Nanobody design against a cadherin domain of human protocadherin gamma-B6

Target sequence: EPIRYSIPEELAKGSVVGNLAKDLGLSVLDVSARKLRVSAEKLHFSVDAESGDLLVKNRIDREQICKERRRCELQLEAVVENPLNIFHVIVVIEDVNDHAPQF

Starting nanobody: EVQLVESGGGLVQAGGSLRLSCAASGFTVSTSVTYWYRQAPGKEREWVAAIDYRGKLNYADSVKGRFTISRDNSKNTVYLQMNSLKPEDTAVYYCNVLVMGRGGNNKLYWGQGTQVTVSS

Predicted starting complex, target first:
């Protein structure tokens, strides 16, 4: 099962998406030792080398990225070495102009 | 059950100050990410400020130097101190919280909003 993060659109560079290392079962020491990174070169996201957090790399504008799509999902691969493992990560970009949340 | 209750909005003259509160229950703000958004009449909702579980603060350019986001973990509450208010700050202000889930499943929650009106 891929890891799924939901974030609101319009987040600034450096905003946290989630603690990727923790969710992969890695310690903060493993981040640098196993070179945790995300593989997609068109990234809106990066991995913080100290904390293992997945961060916004460029400001997220849902309409520029997803345009007409009803669901705005960005797919990434998280990669570690020693041993090599590849994990699938989905980031869902929520539209902030929707109605109030339902309970 | 997650609840977010915004308060502290009101009418204020330009140059004045207000402090908004986002009181949370059902989760811990210190391990979550809290955003403030605002929506002026006839406009789309826009991001204003954020505080994350690392304690890192971020601000929109339009409010830098005037607004301060902060967190009181003992009261499970996030604040937005708004100084030097301008008429263009008039909007409904919403807190939005990303609650970190197990195994990477996080979830967004919105408050109902609090009105801020800045008169000239």
């Amino acid at each position: 099962e891929p890891i799924r993060y939901s974030i609101p659109e319009e987040l600034a560079k450096g905003s946290v998406v989630g603690n990727l290392a923790k969710d992969l079962g890695l310690s903060v020491l493993d981040v640098s030792a196993r070179k945790l990174r995300v593989s997609a070169e068109k990234l809106h996201f990066s991995v913080d080398a100290e904390s293992g957090d997945l961060l916004v790399k460029n400001r997220i504008d849902r309409e520029q990225i997803c345009k007409e799509r009803r669901r705005c999902e960005l797919q990434l691969e998280a990669v570690v070495e020693n041993p090599l493992n590849i994990f699938h990560v989905i980031v869902v970009i929520e539209d902030v102009n929707d109605h109030a949340p339902q309970f | 059950e997650v609840q977010l209750v915004e308060s502290g909005g009101g009418l204020v003259q330009a140059g004045g100050s207000l402090r908004l509160s986002c009181a949370a229950s059902g989760f811990t703000v210190s391990t979550s990410v809290t955003y403030w958004y605002r929506q002026a009449p006839g406009k789309e909702r826009e991001w204003v400020a954020a505080i994350d579980y690392r304690g890192k603060l971020n601000y929109a350019d339009s409010v830098k130097g005037r607004f301060t986001i902060s967190r009181d973990n003992s009261k499970n509450t996030v604040y937005l101190q708004m100084n030097s208010l301008k008429p263009e700050d008039t909007a409904v202000y919403y807190c939005n919280v990303l609650v970190m889930g197990r195994g990477g499943n996080n979830k967004l929650y919105w408050g109902q909003g609090t009105q801020v009106t800045v008169s000239s």

The site spans the target's N-terminal strand and following loop (I3 to V16), extends to N19, D23, D48 and D53, and takes in a patch around E94 and V96. The nanobody meets it with all three CDRs and several framework residues. Numbering runs sequentially along each chain, with no antibody scheme. All structures and outcomes here are computed predictions, and real binding could differ. Each step mutates the reference, meaning the best design so far, and is compared with it.

The first step, S32->A/L108->Q, ranks lower than the starting design. CDR1 position 32 makes no lasting contact in either form. In CDR3, L108 lies against target I7, P8 and E94, and glutamine keeps that packing while adding hydrogen bonds to S6 and the I7 backbone. Binder R54 loses its contact with target V16, but the contacts do not clearly explain the decline.

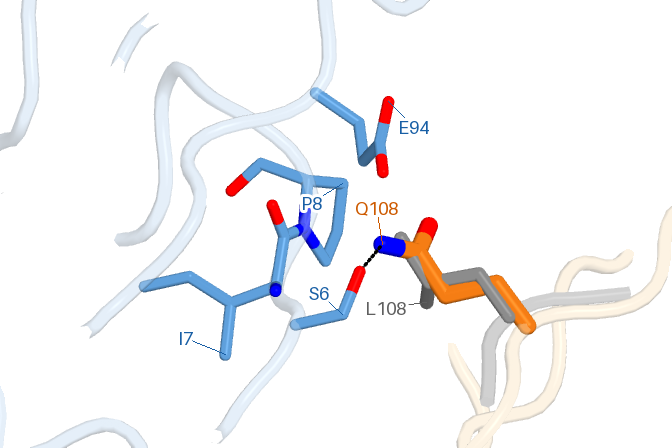
L108->Q beside target S6, I7, P8 and E94, with the old side chain gray, the new one orange and target residues blue. Each close-up shows one of several predicted models, with close polar atoms joined by dashes; the text counts only contacts that most of the models share.

R54->Y/G104->Y is predicted to weaken binding, and the variant cannot be placed reliably on the target. R54, in CDR2, forms salt bridges with target D48 and D53, hydrogen bonds to the G14 backbone and rests on V16. Tyrosine has no charge to offer those acids. It may also strain CDR3, where the G104 backbone bonds to target D23.

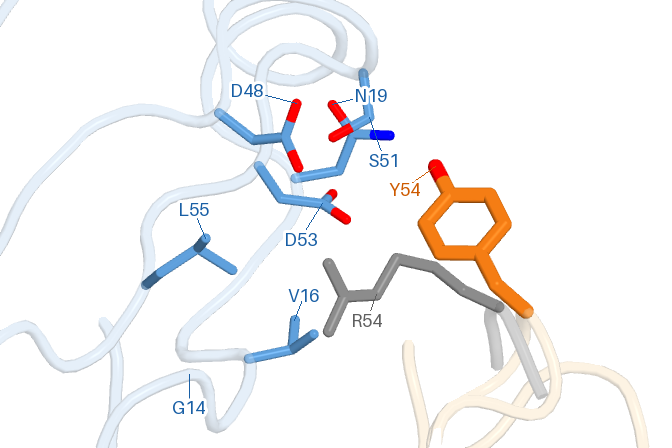
R54->Y with target G14, V16, D48 and D53.

Y35->W/G103->D is expected to reduce affinity sharply, leaving the binding mode uncertain. Y35 in CDR1 sits against target P8 and L11, where a larger ring may not fit. G103 only grazes target I3 and D23, but an aspartate there could be repelled by D23.

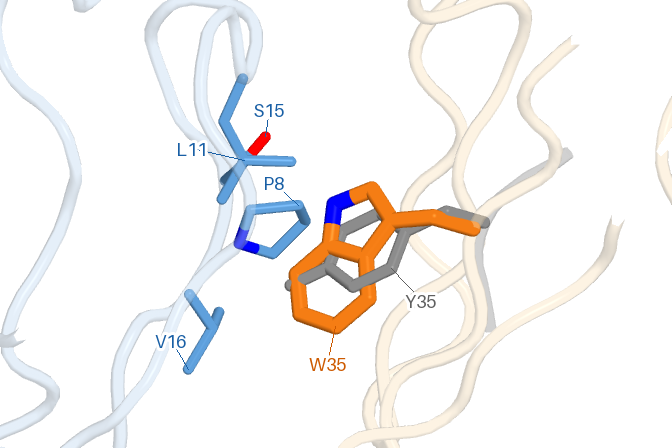
Y35->W next to target P8, L11 and V16.

With D52->N/N106->F the design ranks far lower and has no dependable pose. D52 in CDR2 rests on target V16. N106 in CDR3 lies against target Y5 and hydrogen bonds to the backbone of S6 and V17, which a phenylalanine side chain cannot do.

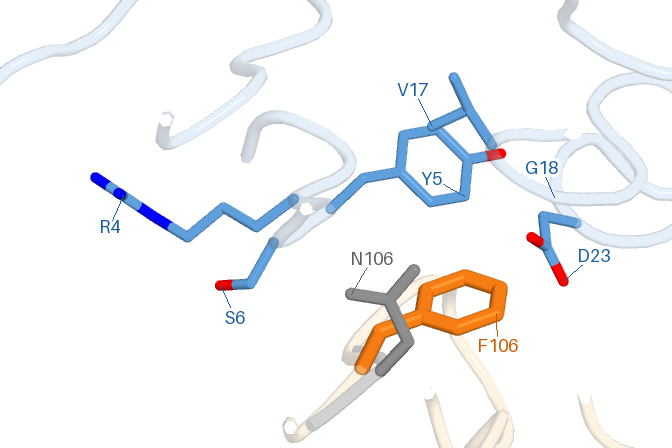
N106->F among target Y5, S6, V17 and D23.

Y53->W/G104->F is predicted to weaken binding greatly, with no well-defined complex. Binder Y53 packs against target V16 and D53 and hydrogen bonds to both D53 and the N19 backbone. Tryptophan keeps a ring but lacks the hydroxyl, while phenylalanine adds bulk at the glycine that meets target D23.

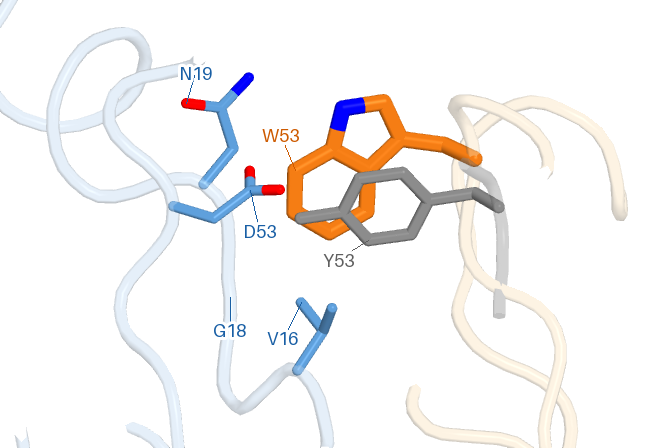
Y53->W facing target V16, N19 and D53.

A large loss of affinity is expected from R54->W/L108->K, whose placement is also unresolved. The pair removes the arginine that pairs with target D48 and D53 and puts a charge against nonpolar I7 and P8. Nearby target E94 might suit a lysine, but the combination shows no benefit.

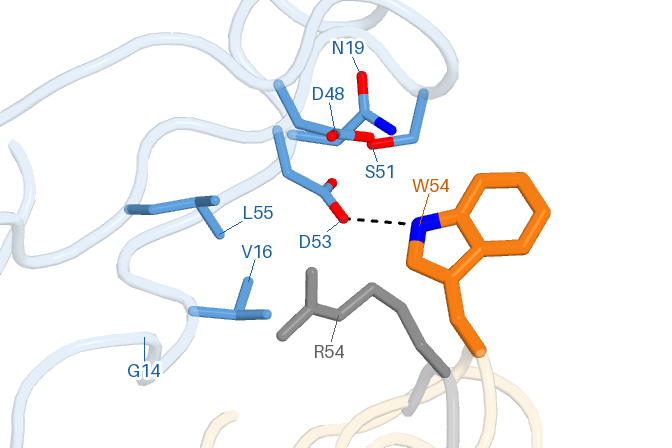
R54->W with target G14, V16, D48 and D53.

D52->N/L98->F ranks far lower, and no reliable pose emerges. L98 in CDR3 only brushes target S6, I7, V16 and V17, yet there may be too little room for a ring. This is the second setback involving D52->N beside target V16, though its share cannot be separated from its partners'.

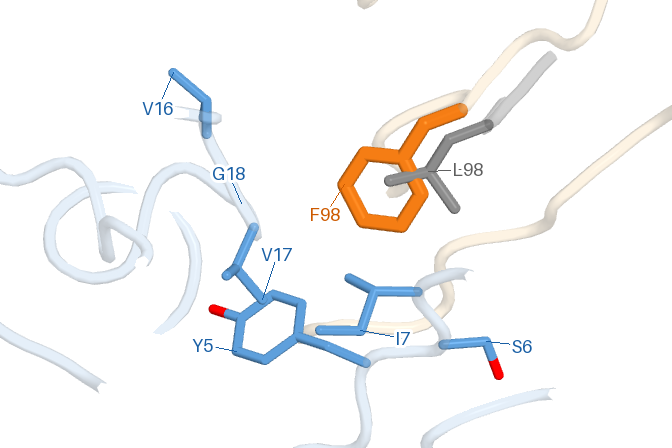
L98->F near target S6, I7, V16 and V17.

G104->P/N105->D is expected to reduce affinity. Proline has no backbone NH to donate, and the bond from position 104 to target D23 disappears. Position 105 gives up its faint contact with target R4. Binder R54 also loses target G14 and V16, and N106 loses V17, which may outweigh new contacts from binder V33 to V16 and Y53 to N19.

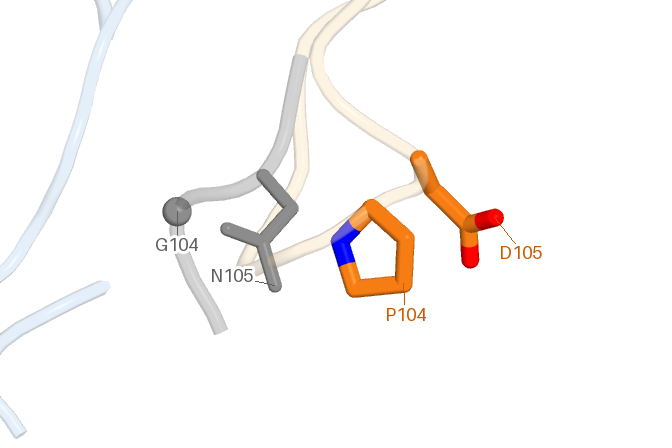
G104->P/N105->D, with the old binder laid onto the new pose and no target residue close enough to draw.

D52->L/R54->Y is predicted to weaken binding substantially and leaves the pose in doubt. Leucine might seem a natural neighbor for target V16, but the pair strips two charges from CDR2, including the one that engages target D48 and D53.

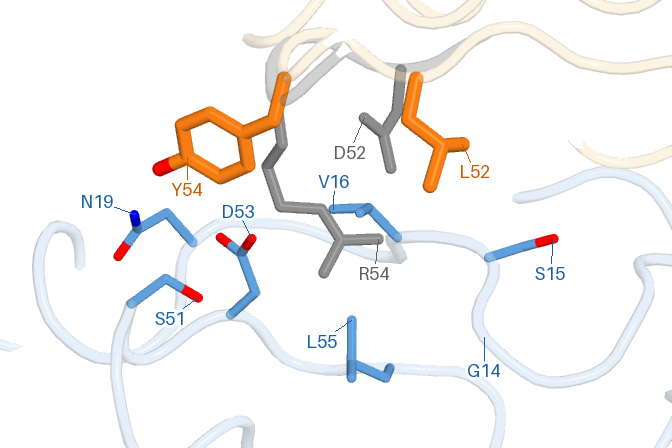
D52->L/R54->Y beside target G14, V16 and D53.

L98->N/L108->F is predicted to strengthen binding. N98 turns a glancing contact into a hydrogen bond with the target's S6 backbone, a good match for a strand with exposed polar groups. F108 keeps the packing on target I7, P8 and E94 and extends it to S6. Elsewhere, binder V33 reaches target V16, E44 bonds to N97 and the G103 backbone bonds to D23, while R54 loses V16 and N106 loses V17. Either mutation could account for the gain, and both enter the new reference.

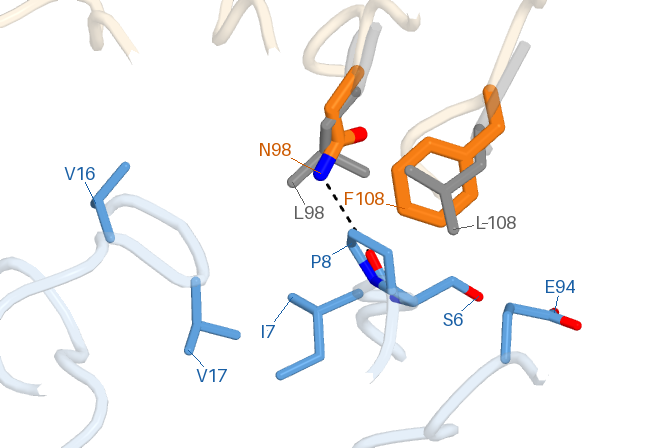
L98->N/L108->F along target S6, I7, P8 and E94.

Y53->D/R54->N ranks far below this reference and cannot be positioned with confidence. It replaces the ring on target V16 with an acid close to target D53, and removes the salt bridge to D48. Charge repulsion is a plausible cause.

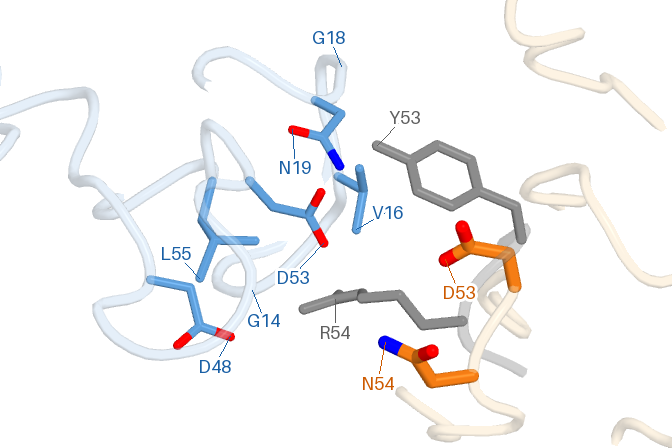
Y53->D/R54->N facing target V16, N19, D48 and D53.

For R54->Y/N58->D, expected affinity falls steeply and the pose is unreliable. N58 in CDR2 only skims target K13, G14 and S15. An aspartate could in principle pair with K13, but the variant also gives up the arginine that holds target G14 and D48.

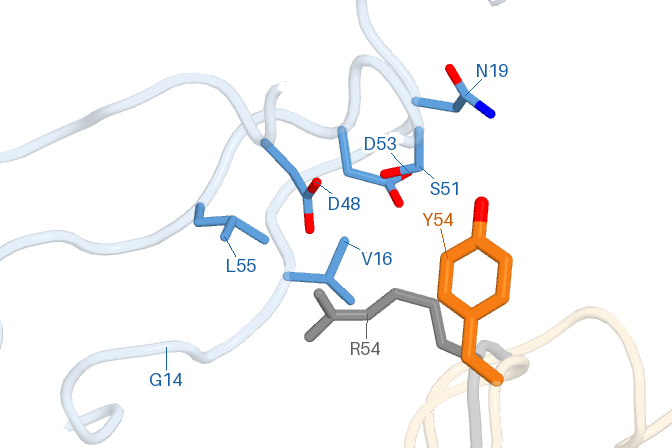
R54->Y near target G14, D48 and D53, with the variant laid onto the earlier design's pose.

Y35->M/G101->S is predicted to weaken binding markedly, with no settled placement. Methionine is nonpolar but lacks the flat ring that Y35 sets against target P8 and L11. G101 is only just in reach of target D23, though serine could restrict the shape of CDR3.

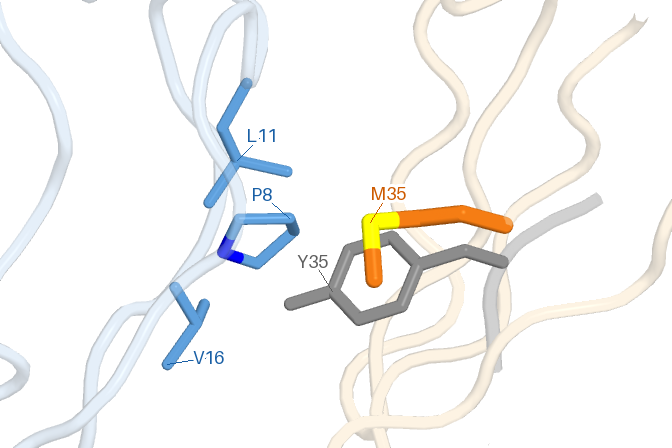
Y35->M next to target P8, L11 and V16.

Y53->F/G101->K ranks far lower. F53 still packs against target V16, but without the hydroxyl it loses the hydrogen bonds to N19 and D53, along with the packing on D53. K101 finds no stable partner despite target D23 nearby. Binder K56 gains a bond to the target's G14 backbone, while R54 loses its salt bridge to D48. The tyrosine hydroxyl may therefore help organize CDR2, although the lysine could share the blame.

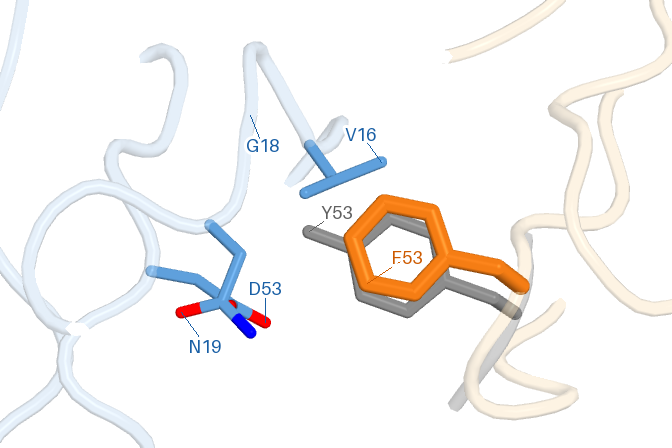
Y53->F facing target V16, N19 and D53.

N96->S/F108->T is expected to enhance affinity greatly. At the base of CDR3, position 96 goes from grazing target P8 to no lasting contact. T108 trades the ring's packing on target S6, I7, P8 and E94 for a hydrogen bond to E94. Framework W47 now packs against target E10 and bonds to it through its backbone. N106 regains its bond to target V17 but stops packing on S6, and E44 loses its bond to N97. The two smaller side chains may let the nanobody seat better, and both are carried into the reference.

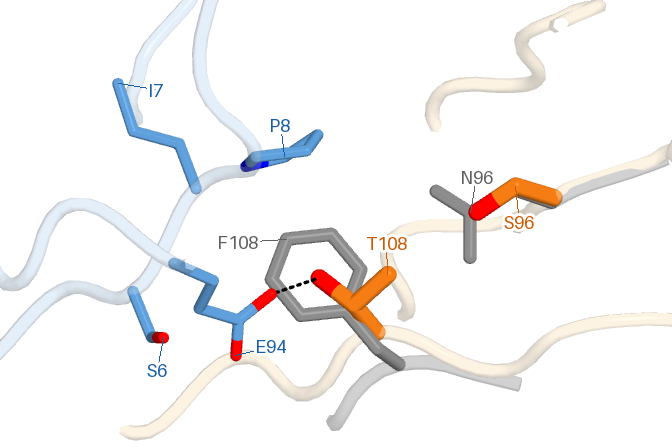
N96->S/F108->T beside target S6, I7, P8 and E94.

Y35->S/R54->G ranks far lower than the updated reference and yields no trustworthy pose. It removes both the ring on target P8 and L11 and the arginine reaching G14 and D48, probably leaving two parts of the interface unsupported.

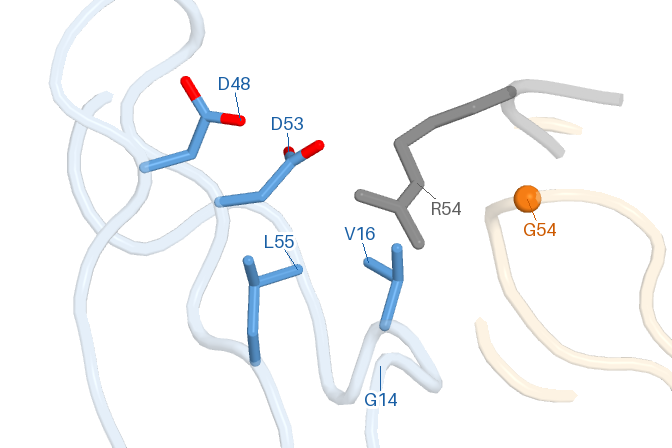
R54->G with target G14, V16, D48 and D53.

R54->K/R102->L is predicted to weaken binding considerably. K54 forms salt bridges with target D48 and D53 and touches V16, but lacks the bond to the G14 backbone. L102 drops a marginal contact with target D23. The nanobody shifts: Y35 trades target L11 for I7, Y37 leaves P8 and E9 for E94, and W47 picks up P8. Positive charge alone may not replace arginine's hydrogen bonding, although losing R102 could also matter.

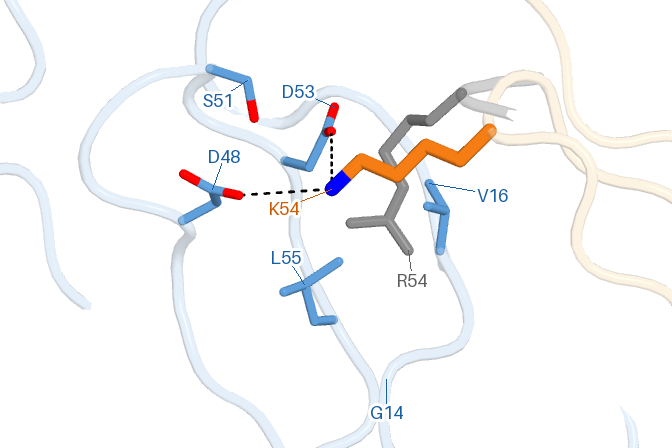
R54->K with target G14, V16, D48 and D53.

Y53->N/N106->F is expected to reduce affinity by a wide margin. N53 retains a hydrogen bond to target D53 but loses V16 and N19. F106 spreads over target I3, R4, Y5 and D23 at the cost of the backbone bonds to S6 and V17. The pose moves, bringing binder T31 to target K22 and W47 to P8, while Y37 loses E9 and V96 and E44 loses N97. The added packing appears not to repay the lost polar anchors.

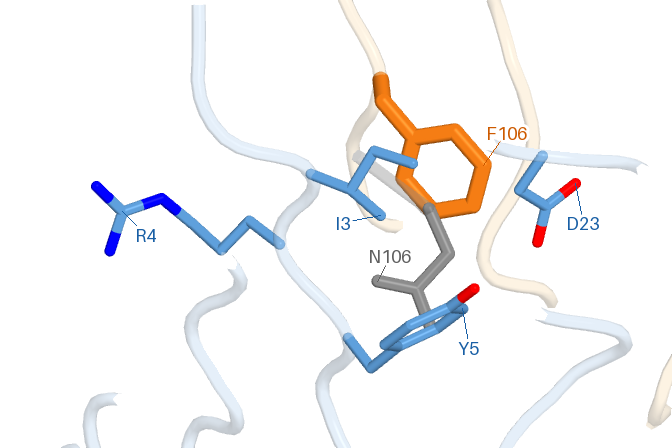
N106->F near target I3, R4, Y5 and D23, with the old binder laid onto the new pose.

The best design overall carries N96->S/L98->N/L108->T. It ranks far higher than the start, and its interface is predicted with confidence.

Final nanobody: EVQLVESGGGLVQAGGSLRLSCAASGFTVSTSVTYWYRQAPGKEREWVAAIDYRGKLNYADSVKGRFTISRDNSKNTVYLQMNSLKPEDTAVYYCSVNVMGRGGNNKTYWGQGTQVTVSS

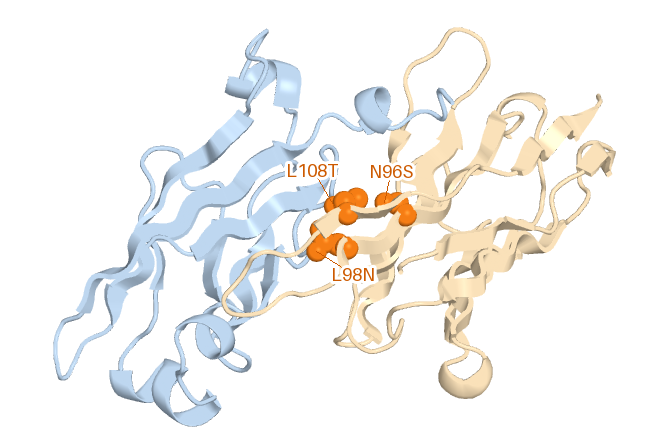
The whole final complex, with the target pale blue, the binder pale orange and side chains that differ from the start as orange spheres.

The predictions favor a binder that combines aromatic packing with well-placed hydrogen bonds. Binder Y35 covers target P8 and L11, while framework Y37, R45, W47 and W110 engage the loop from P8 to A12 and the patch from V96 to H99. In CDR2, the preferred residues are D52 against target V16, Y53 with its ring on V16 and its hydroxyl toward N19 and D53, and R54 reaching G14 and D48. Every variant that replaces Y35, D52, Y53 or R54 ranks lower, although each also carries a second mutation.

In CDR3, the predictions favor asparagines at 98 and 106 to bond with the target backbone at S6 and V17, and glycines at 103 and 104 to meet D23. They also favor a small serine at 96 together with a threonine at 108 that bonds to target E94. Avoid bulk or proline at 104, phenylalanine at 106, loss of the hydroxyl at 53, and new acids facing the target's aspartates.